Interviewer: The target is a BTB domain-containing protein from Agaricus bisporus: MFASPSEEGKDPDGMHDDQPISLPGVTIREFEALMDYLYLPPHARSRYNDIQQNMDFYRDLLSISHRFLFDDIFQYALQQLESIRGQVPVETRLLIGDAYGLKDWLSSAYESLLDRQKAITTDECKAMGFERVVAFLRAREFRYRERLQIAEENLERTREGHFSSDPSRSERTPSSNQTLLKMFLL

The starting design is a 69-residue minibinder: MIKILLIRMREIPLPNGRKRLEIILVDEDGERAIGTIEISDDGSEDEAIAYALKAAYLSFLKKRAKRRR

Modelled complex:
């Protein structure tokens, strides 16, 4: 026994033939972030007192606003994340920079790694990929060699024991983070 | 704050190269809210989805405001 096809514009029985589908490309958490932004007053958002919760909220808002091209909301979420960027883990800054083409976020991550004494972690390596890790290690090696050269120059000046009154004999300064980034990473 | 349990979507074809997009929200209590929009078949689905999502959520807000009164 064959059922007739449904007539145009007719919904014969409601939702039994309409299998529920997940909305592709939107998580519930991202949707809730967008709705909280639009409709919840700021003083009612207790999670804004915690750095991690603030970061998660604005990342979700950034993601959904990027998906739907809500440029005003995207810029707002980005501005909020930028106010805390130094507190965002390096691997997360790399992921954000890569996801949205944000060179300042990548530069921030590389500068933190260059200034840090501790070695690069496995998670940071995974976020950078092999080629960028090699470039970073070359930048770090260049910085150490340059600082050693400057220290040797200063020691030689002290060993010669001369008092310099010549203003043209100023000490050489090390290359800035921005110079190293430009040479090796950007 | 309304906690959402799931988001559902269906598309209903209409005459003249149009369709109705329905977004169904279900909250943690099992209550439903529906947002709808009609667009041309070649229209931007992303804009339509965003509109219908907001409409469904506003329907929840209106229901919650009525209960408080």
């Amino acid at each position: 026994m064959f059922a007739s096809p449904s007539e145009e514009g007719k919904d014969p029985d409601g939702m039994h033939d309409d299998q529920p589908i997940s909305l592709p490309g939107v998580t519930i958490r991202e949707f809730e972030a967008l709705m909280d932004y639009l409709y919840l007053p700021p003083h009612a958002r207790s999670r804004y007192n915690d750095i991690q919760q603030n970061m998660d909220f604005y990342r979700d808002l950034l993601s959904i606003s990027h998906r739907f091209l809500f440029d005003d909301i995207f810029q707002y979420a980005l501005q909020q994340l930028e106010s805390i960027r130094g507190q965002v883990p390096v691997e997360t800054r790399l992921l954000i920079g890569d996801a949205y083409g944000l060179k300042d976020w990548l530069s921030s991550a590389y500068e933190s790694l260059l200034d840090r004494q501790k070695a690069i972690t496995t998670d940071e390596c995974k976020a950078m990929g092999f080629e960028r890790v090699v470039a970073f290690l070359r930048a770090r090696e260049f910085r150490y060699r340059e600082r050693l050269q400057i220290a040797e120059e200063n020691l030689e000046r002290t060993r010669e024991g001369h008092f310099s009154s010549d203003p043209s004999r100023s000490e050489r300064t090390p290359s800035s983070n921005q110079t190293l980034l430009k040479m090796f990473l950007l | 704050m309304i906690k959402i349990l799931l988001i559902r979507m269906r598309e209903i074809p209409l005459p003249n190269g149009r369709k109705r997009l329905e977004i169904i929200l279900v909250d943690e209590d099992g209550e439903r809210a529906i947002g709808t929009i009609e667009i041309s078949d070649d229209g931007s689905e992303d804009e339509a989805i965003a509109y219908a999502l907001k409409a469904a959520y506003l329907s929840f807000l209106k229901k919650r405001a009525k209960r408080r009164r």

Where do they meet?

Designer: At a hydrophobic patch including the target's Leu23, Ile28, Phe31, Tyr39, Phe68 and Phe70, beside a loop running through Pro20. The binder brings its N-terminal loop, two strands and a helix. All structures and outcomes here come from computational prediction, not laboratory measurement. Each mutant is compared with the parent, the best design so far.

Interviewer: What does Leu5Ser + Ala50Leu do to the binder?

Designer: It is predicted to be tolerated, without gain, so the parent stays. On the first strand, position 5 still grazes target Ile28. On the helix, Leu50 meets target Phe68 and Phe70, as alanine does. However, binder Leu53 loses target Phe68, and binder Arg10 stops resting against target Asp18.

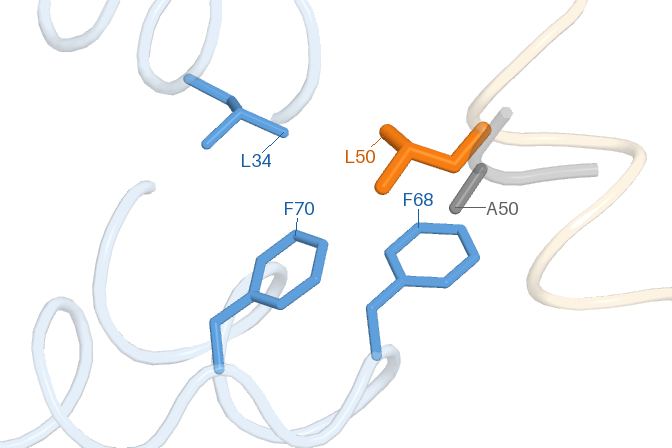
Ala50Leu beside target Leu34, Phe68 and Phe70, with the old side chain gray, the new one orange and target residues blue. Each close-up shows one of several predicted models, with close polar atoms joined by dashes; the description keeps to bonds found in a majority of the models.

Interviewer: And Leu5Ile?

Designer: Predicted affinity is lower, and the edit is dropped. Leucine only brushes target Ile28, yet with isoleucine the binder cannot be placed reliably. That small contact doesn't explain the result.

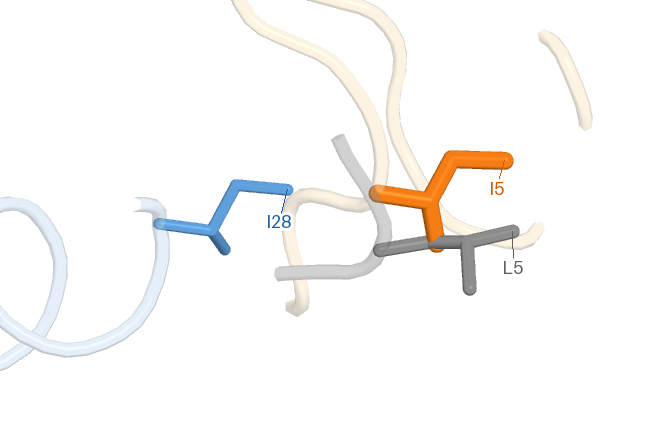
Leu5Ile beside target Ile28.

Interviewer: What about Glu11Leu + Asp27Ser?

Designer: The modelled interaction gets stronger, making this the parent. Neither strand position holds a consistent target contact before or after, though binder Met9 gains one with target Pro24. Removing two negative charges might suit a site bordered by acidic residues, but neither edit can be credited alone.

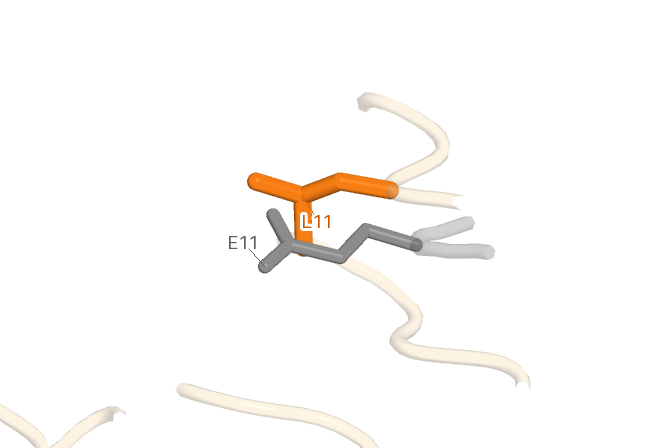
Glu11Leu, with no target residue close enough to draw.

Interviewer: How does Arg8Tyr + Leu25Arg fare?

Designer: It is predicted to be severely damaging and is discarded. The parent's Arg8 lies against target Pro20 and Ile21 and hydrogen-bonds to Ser22, while its Leu25, on the second strand, meets target Phe31. The mutant has no dependable placement. Burying a charge against phenylalanine is probably costly, although losing the arginine's loop contacts could also matter.

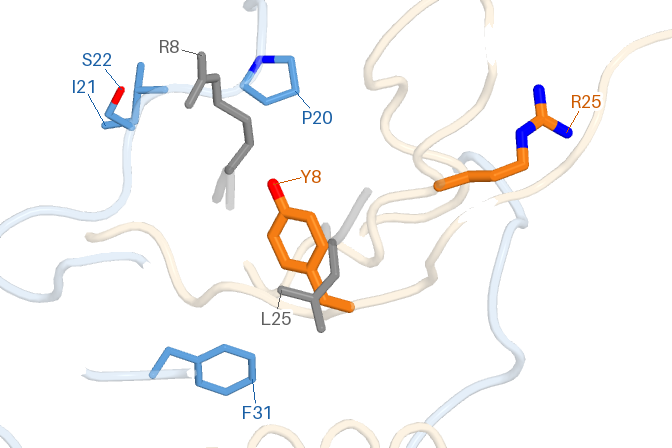
Arg8Tyr + Leu25Arg laid onto the parent's pose, with target Pro20, Ile21, Ser22 and Phe31.

Interviewer: What happens with Leu5Ser alone?

Designer: Predicted affinity is higher, and Ser5 is carried forward. Like leucine, it only skims target Ile28, so a small polar residue may suit this peripheral spot better than leucine or isoleucine. Ala50Leu may have masked the benefit earlier, though the parent also differs.

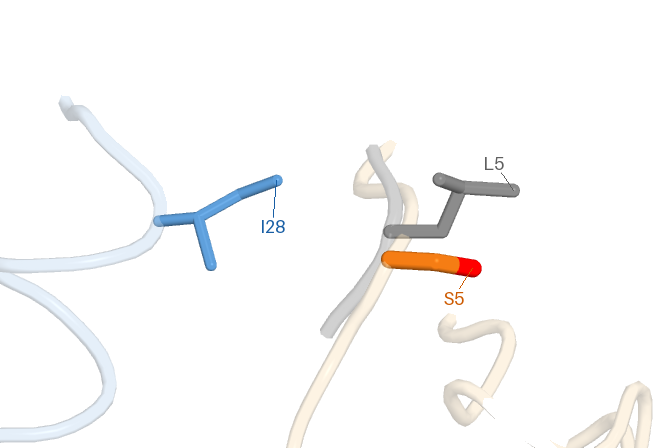
Leu5Ser beside target Ile28.

Interviewer: And Leu11Val + Ala50Ile?

Designer: The modelled interaction gets weaker, so neither is kept. Val11 gives up leucine's faint contact with target Asp17, while Ile50 adds target Leu34 to Phe68 and Phe70. As in the Leu50 mutant, binder Leu53 loses target Phe68 and binder Arg10 comes off target Asp18. Bulk at position 50 may crowd out neighbouring contacts, but neither mutant isolates it.

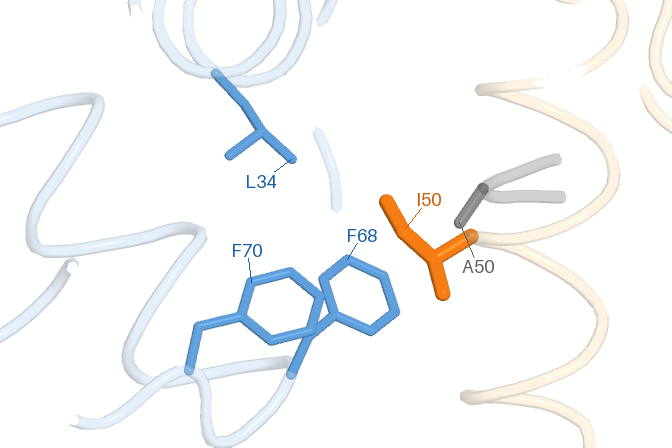
Ala50Ile with target Leu34, Phe68 and Phe70.

Interviewer: What does Ile2Arg give?

Designer: Much lower predicted affinity, so the parent stands. Ile2, in the N-terminal loop, has only marginal contact with target Glu32. Arginine could in principle pair with that acid, but the binder's position becomes uncertain instead. The contacts don't account for so large a loss.

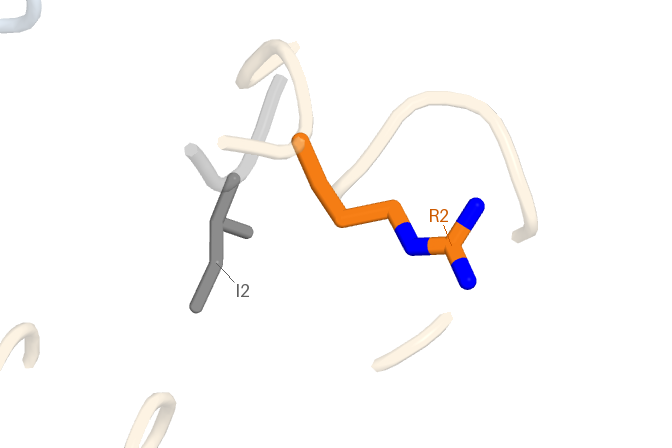
Ile2Arg laid onto the parent's pose, with no target residue close enough to draw.

Interviewer: How about Lys54Tyr?

Designer: The modelled interaction gets far weaker, and lysine stays. From the helix it lightly touches target Met35 and Tyr39, whereas with tyrosine no convincing arrangement emerges. Perhaps a rigid ring cannot fit where a flexible chain can bend away.

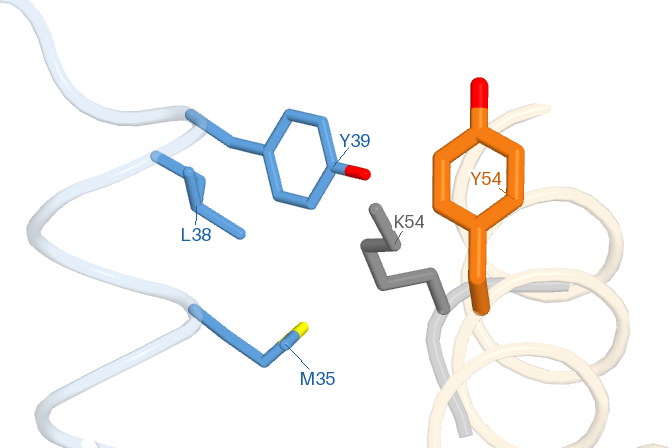
Lys54Tyr laid onto the parent's pose, with target Met35, Leu38 and Tyr39.

Interviewer: And Leu61Ile?

Designer: That is predicted to be damaging and isn't retained. Either helix residue leans on target Tyr39, but the binder shifts, and its Met1 picks up target Asp36. Isoleucine branches nearer the backbone, which may alter how the helix sits.

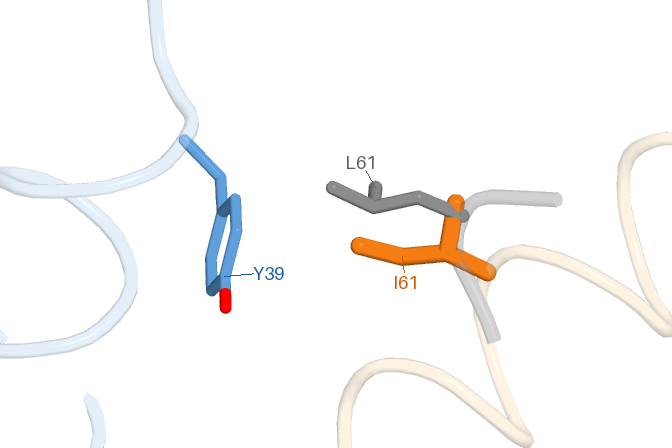
Leu61Ile beside target Tyr39.

Interviewer: What comes of Leu6Ser?

Designer: It is predicted to be advantageous and joins the parent. Position 6 hardly reaches target Ile28 either way, but neighbouring binder Ile7 gains a backbone-to-backbone hydrogen bond with target Leu23. The smaller side chain plausibly lets the first strand settle against the target's loop.

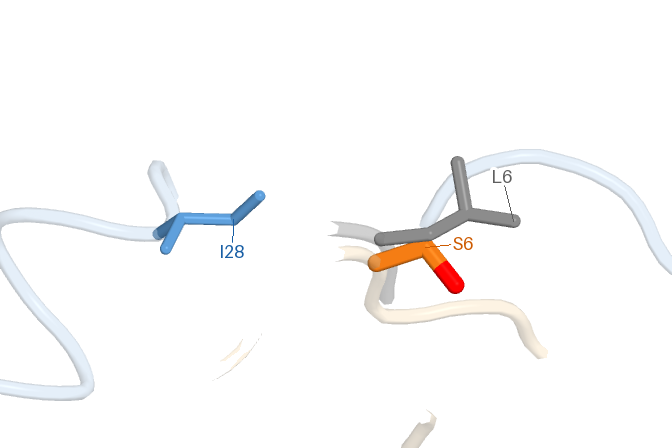
Leu6Ser beside target Ile28.

Interviewer: What about Met1Gln + Ile4Gln?

Designer: Predicted affinity is far lower, and both are dropped. In the parent's loop, Met1 rests on target Asp36 and Leu40, while Ile4 nestles against target Ile28 and Phe31 and makes a backbone hydrogen bond to Glu32. The mutant cannot be positioned with confidence. A polar amide probably suits Ile4's hydrophobic surroundings poorly, though either edit could contribute.

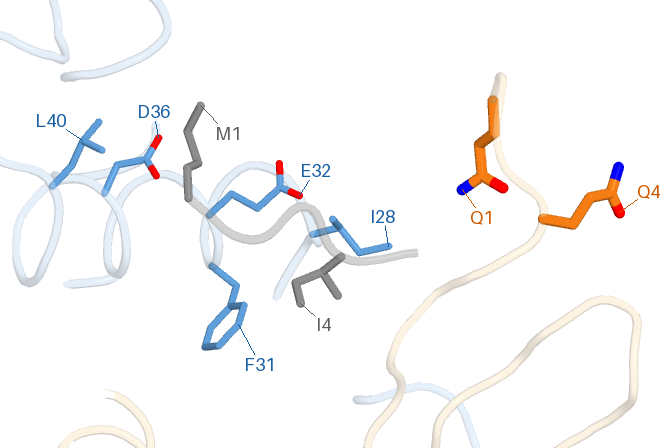
Met1Gln + Ile4Gln laid onto the parent's pose, with target Ile28, Phe31, Glu32, Asp36 and Leu40.

Interviewer: And Arg10Met + Lys54Tyr?

Designer: The pair is predicted to be very damaging, leaving the parent in place. Arg10 contacts target Asp18 and Pro20 and hydrogen-bonds to the Asp18 backbone. Methionine's side chain cannot donate that bond and merely grazes target Leu23, while position 54 still brushes target Tyr39. The binder moves: its Ile7 loses both packing and hydrogen bonding with target Leu23, and its Arg8 leaves target Pro20. Since Lys54Tyr alone does badly in an earlier parent, Arg10Met's share is unclear.

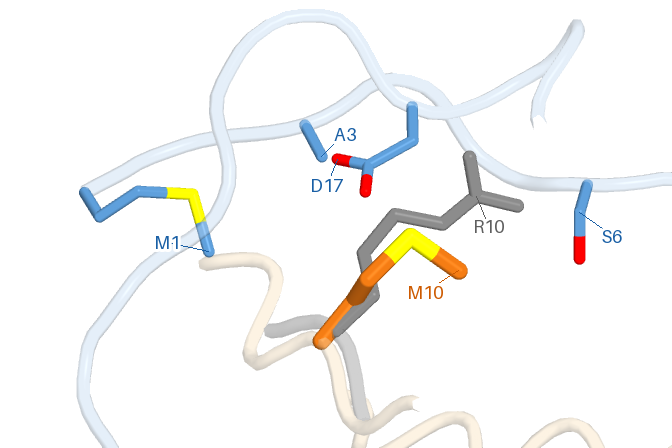
Arg10Met, with the parent laid onto the new pose, near the target's Met1, Ala3, Ser6 and Asp17.

Interviewer: How does Ser6Met + Leu25Phe compare?

Designer: The modelled interaction gets much weaker, so the mutant is set aside. The parent's Ser6 skims target Ile28 and its Leu25 sits against target Phe31, but the mutant's placement is unreliable. Methionine may undo serine's benefit, or phenylalanine may be too large for leucine's space.

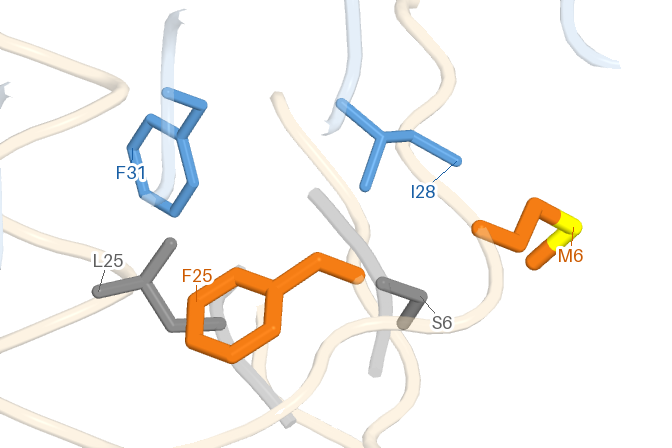
Ser6Met + Leu25Phe with target Ile28 and Phe31.

Interviewer: What does Met1Ser + Leu53Met do?

Designer: Predicted affinity is higher, and this becomes the parent. Ser1 keeps target Leu40 but releases Asp36. Met53, on the helix, covers target Leu23, Phe31 and Phe68 just as leucine does. Binder Lys54 now reaches target Leu38, while binder Asp46 loses its packing against target Arg67. Flexible methionine may fit the hydrophobic patch better, but the two effects aren't separated.

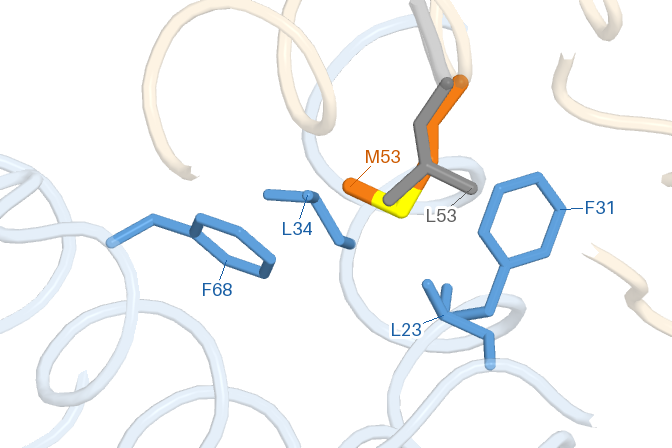
Leu53Met with target Leu23, Phe31, Leu34 and Phe68.

Interviewer: And Met9Leu + Ile12Thr?

Designer: Predicted affinity is essentially unchanged, so the parent remains. Leu9 preserves the contact with target Leu23 and the hydrogen bond to target Ile21, which joins backbones and so needs no particular side chain. Further along the first strand, position 12 has no lasting target contact either way.

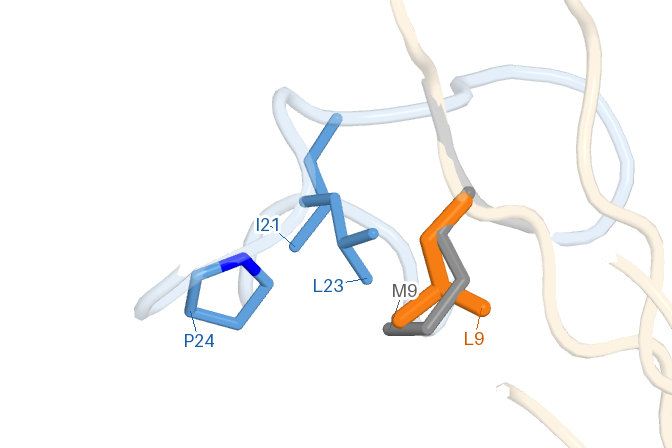
Met9Leu with target Ile21, Leu23 and Pro24.

Interviewer: Which design is best overall?

Designer: The one carrying Met1Ser + Leu5Ser + Leu6Ser + Glu11Leu + Asp27Ser + Leu53Met. Its modelled interaction is far stronger than the starting design's, and its interface is confidently predicted. Its sequence is: SIKISSIRMRLIPLPNGRKRLEIILVSEDGERAIGTIEISDDGSEDEAIAYAMKAAYLSFLKKRAKRRR

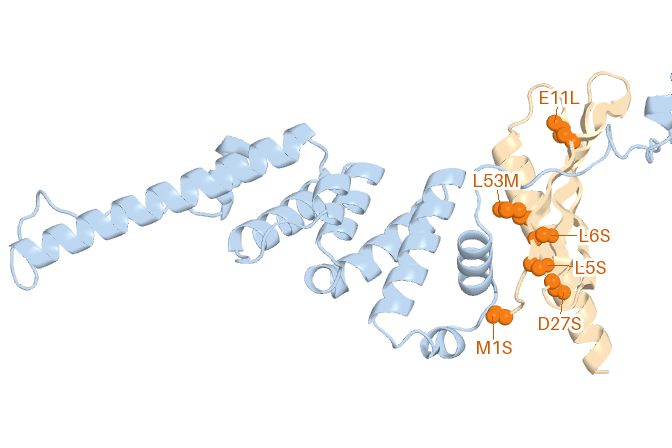
The whole final complex, with the target pale blue, the binder pale orange and side chains that differ from the start as orange spheres.

Interviewer: So what does this target want from a binder?

Designer: The predictions favor a hydrophobic centre, with binder Ile4, Ile7, Leu25, Ile49 and Met53 covering the patch around target Leu23, Phe31 and Phe68. Binder Tyr57, Leu58 and Leu61 gather around target Tyr39, and binder Asp46 forms a salt bridge with target Arg67.

They also favor a first strand lying along the target's loop. Binder positions 7 and 9 make backbone hydrogen bonds to target Leu23 and Ile21, with methionine or leucine at 9, while binder Arg8 and Arg10 meet target Pro20.

Elsewhere in the binder, they favor serine at 5 and 6, and probably a small residue at 50. They argue against arginine at 2, tyrosine at 54, and isoleucine at 5 or 61. Paired edits suggest, less certainly, avoiding a polar residue at 4 and charge or extra bulk at 25.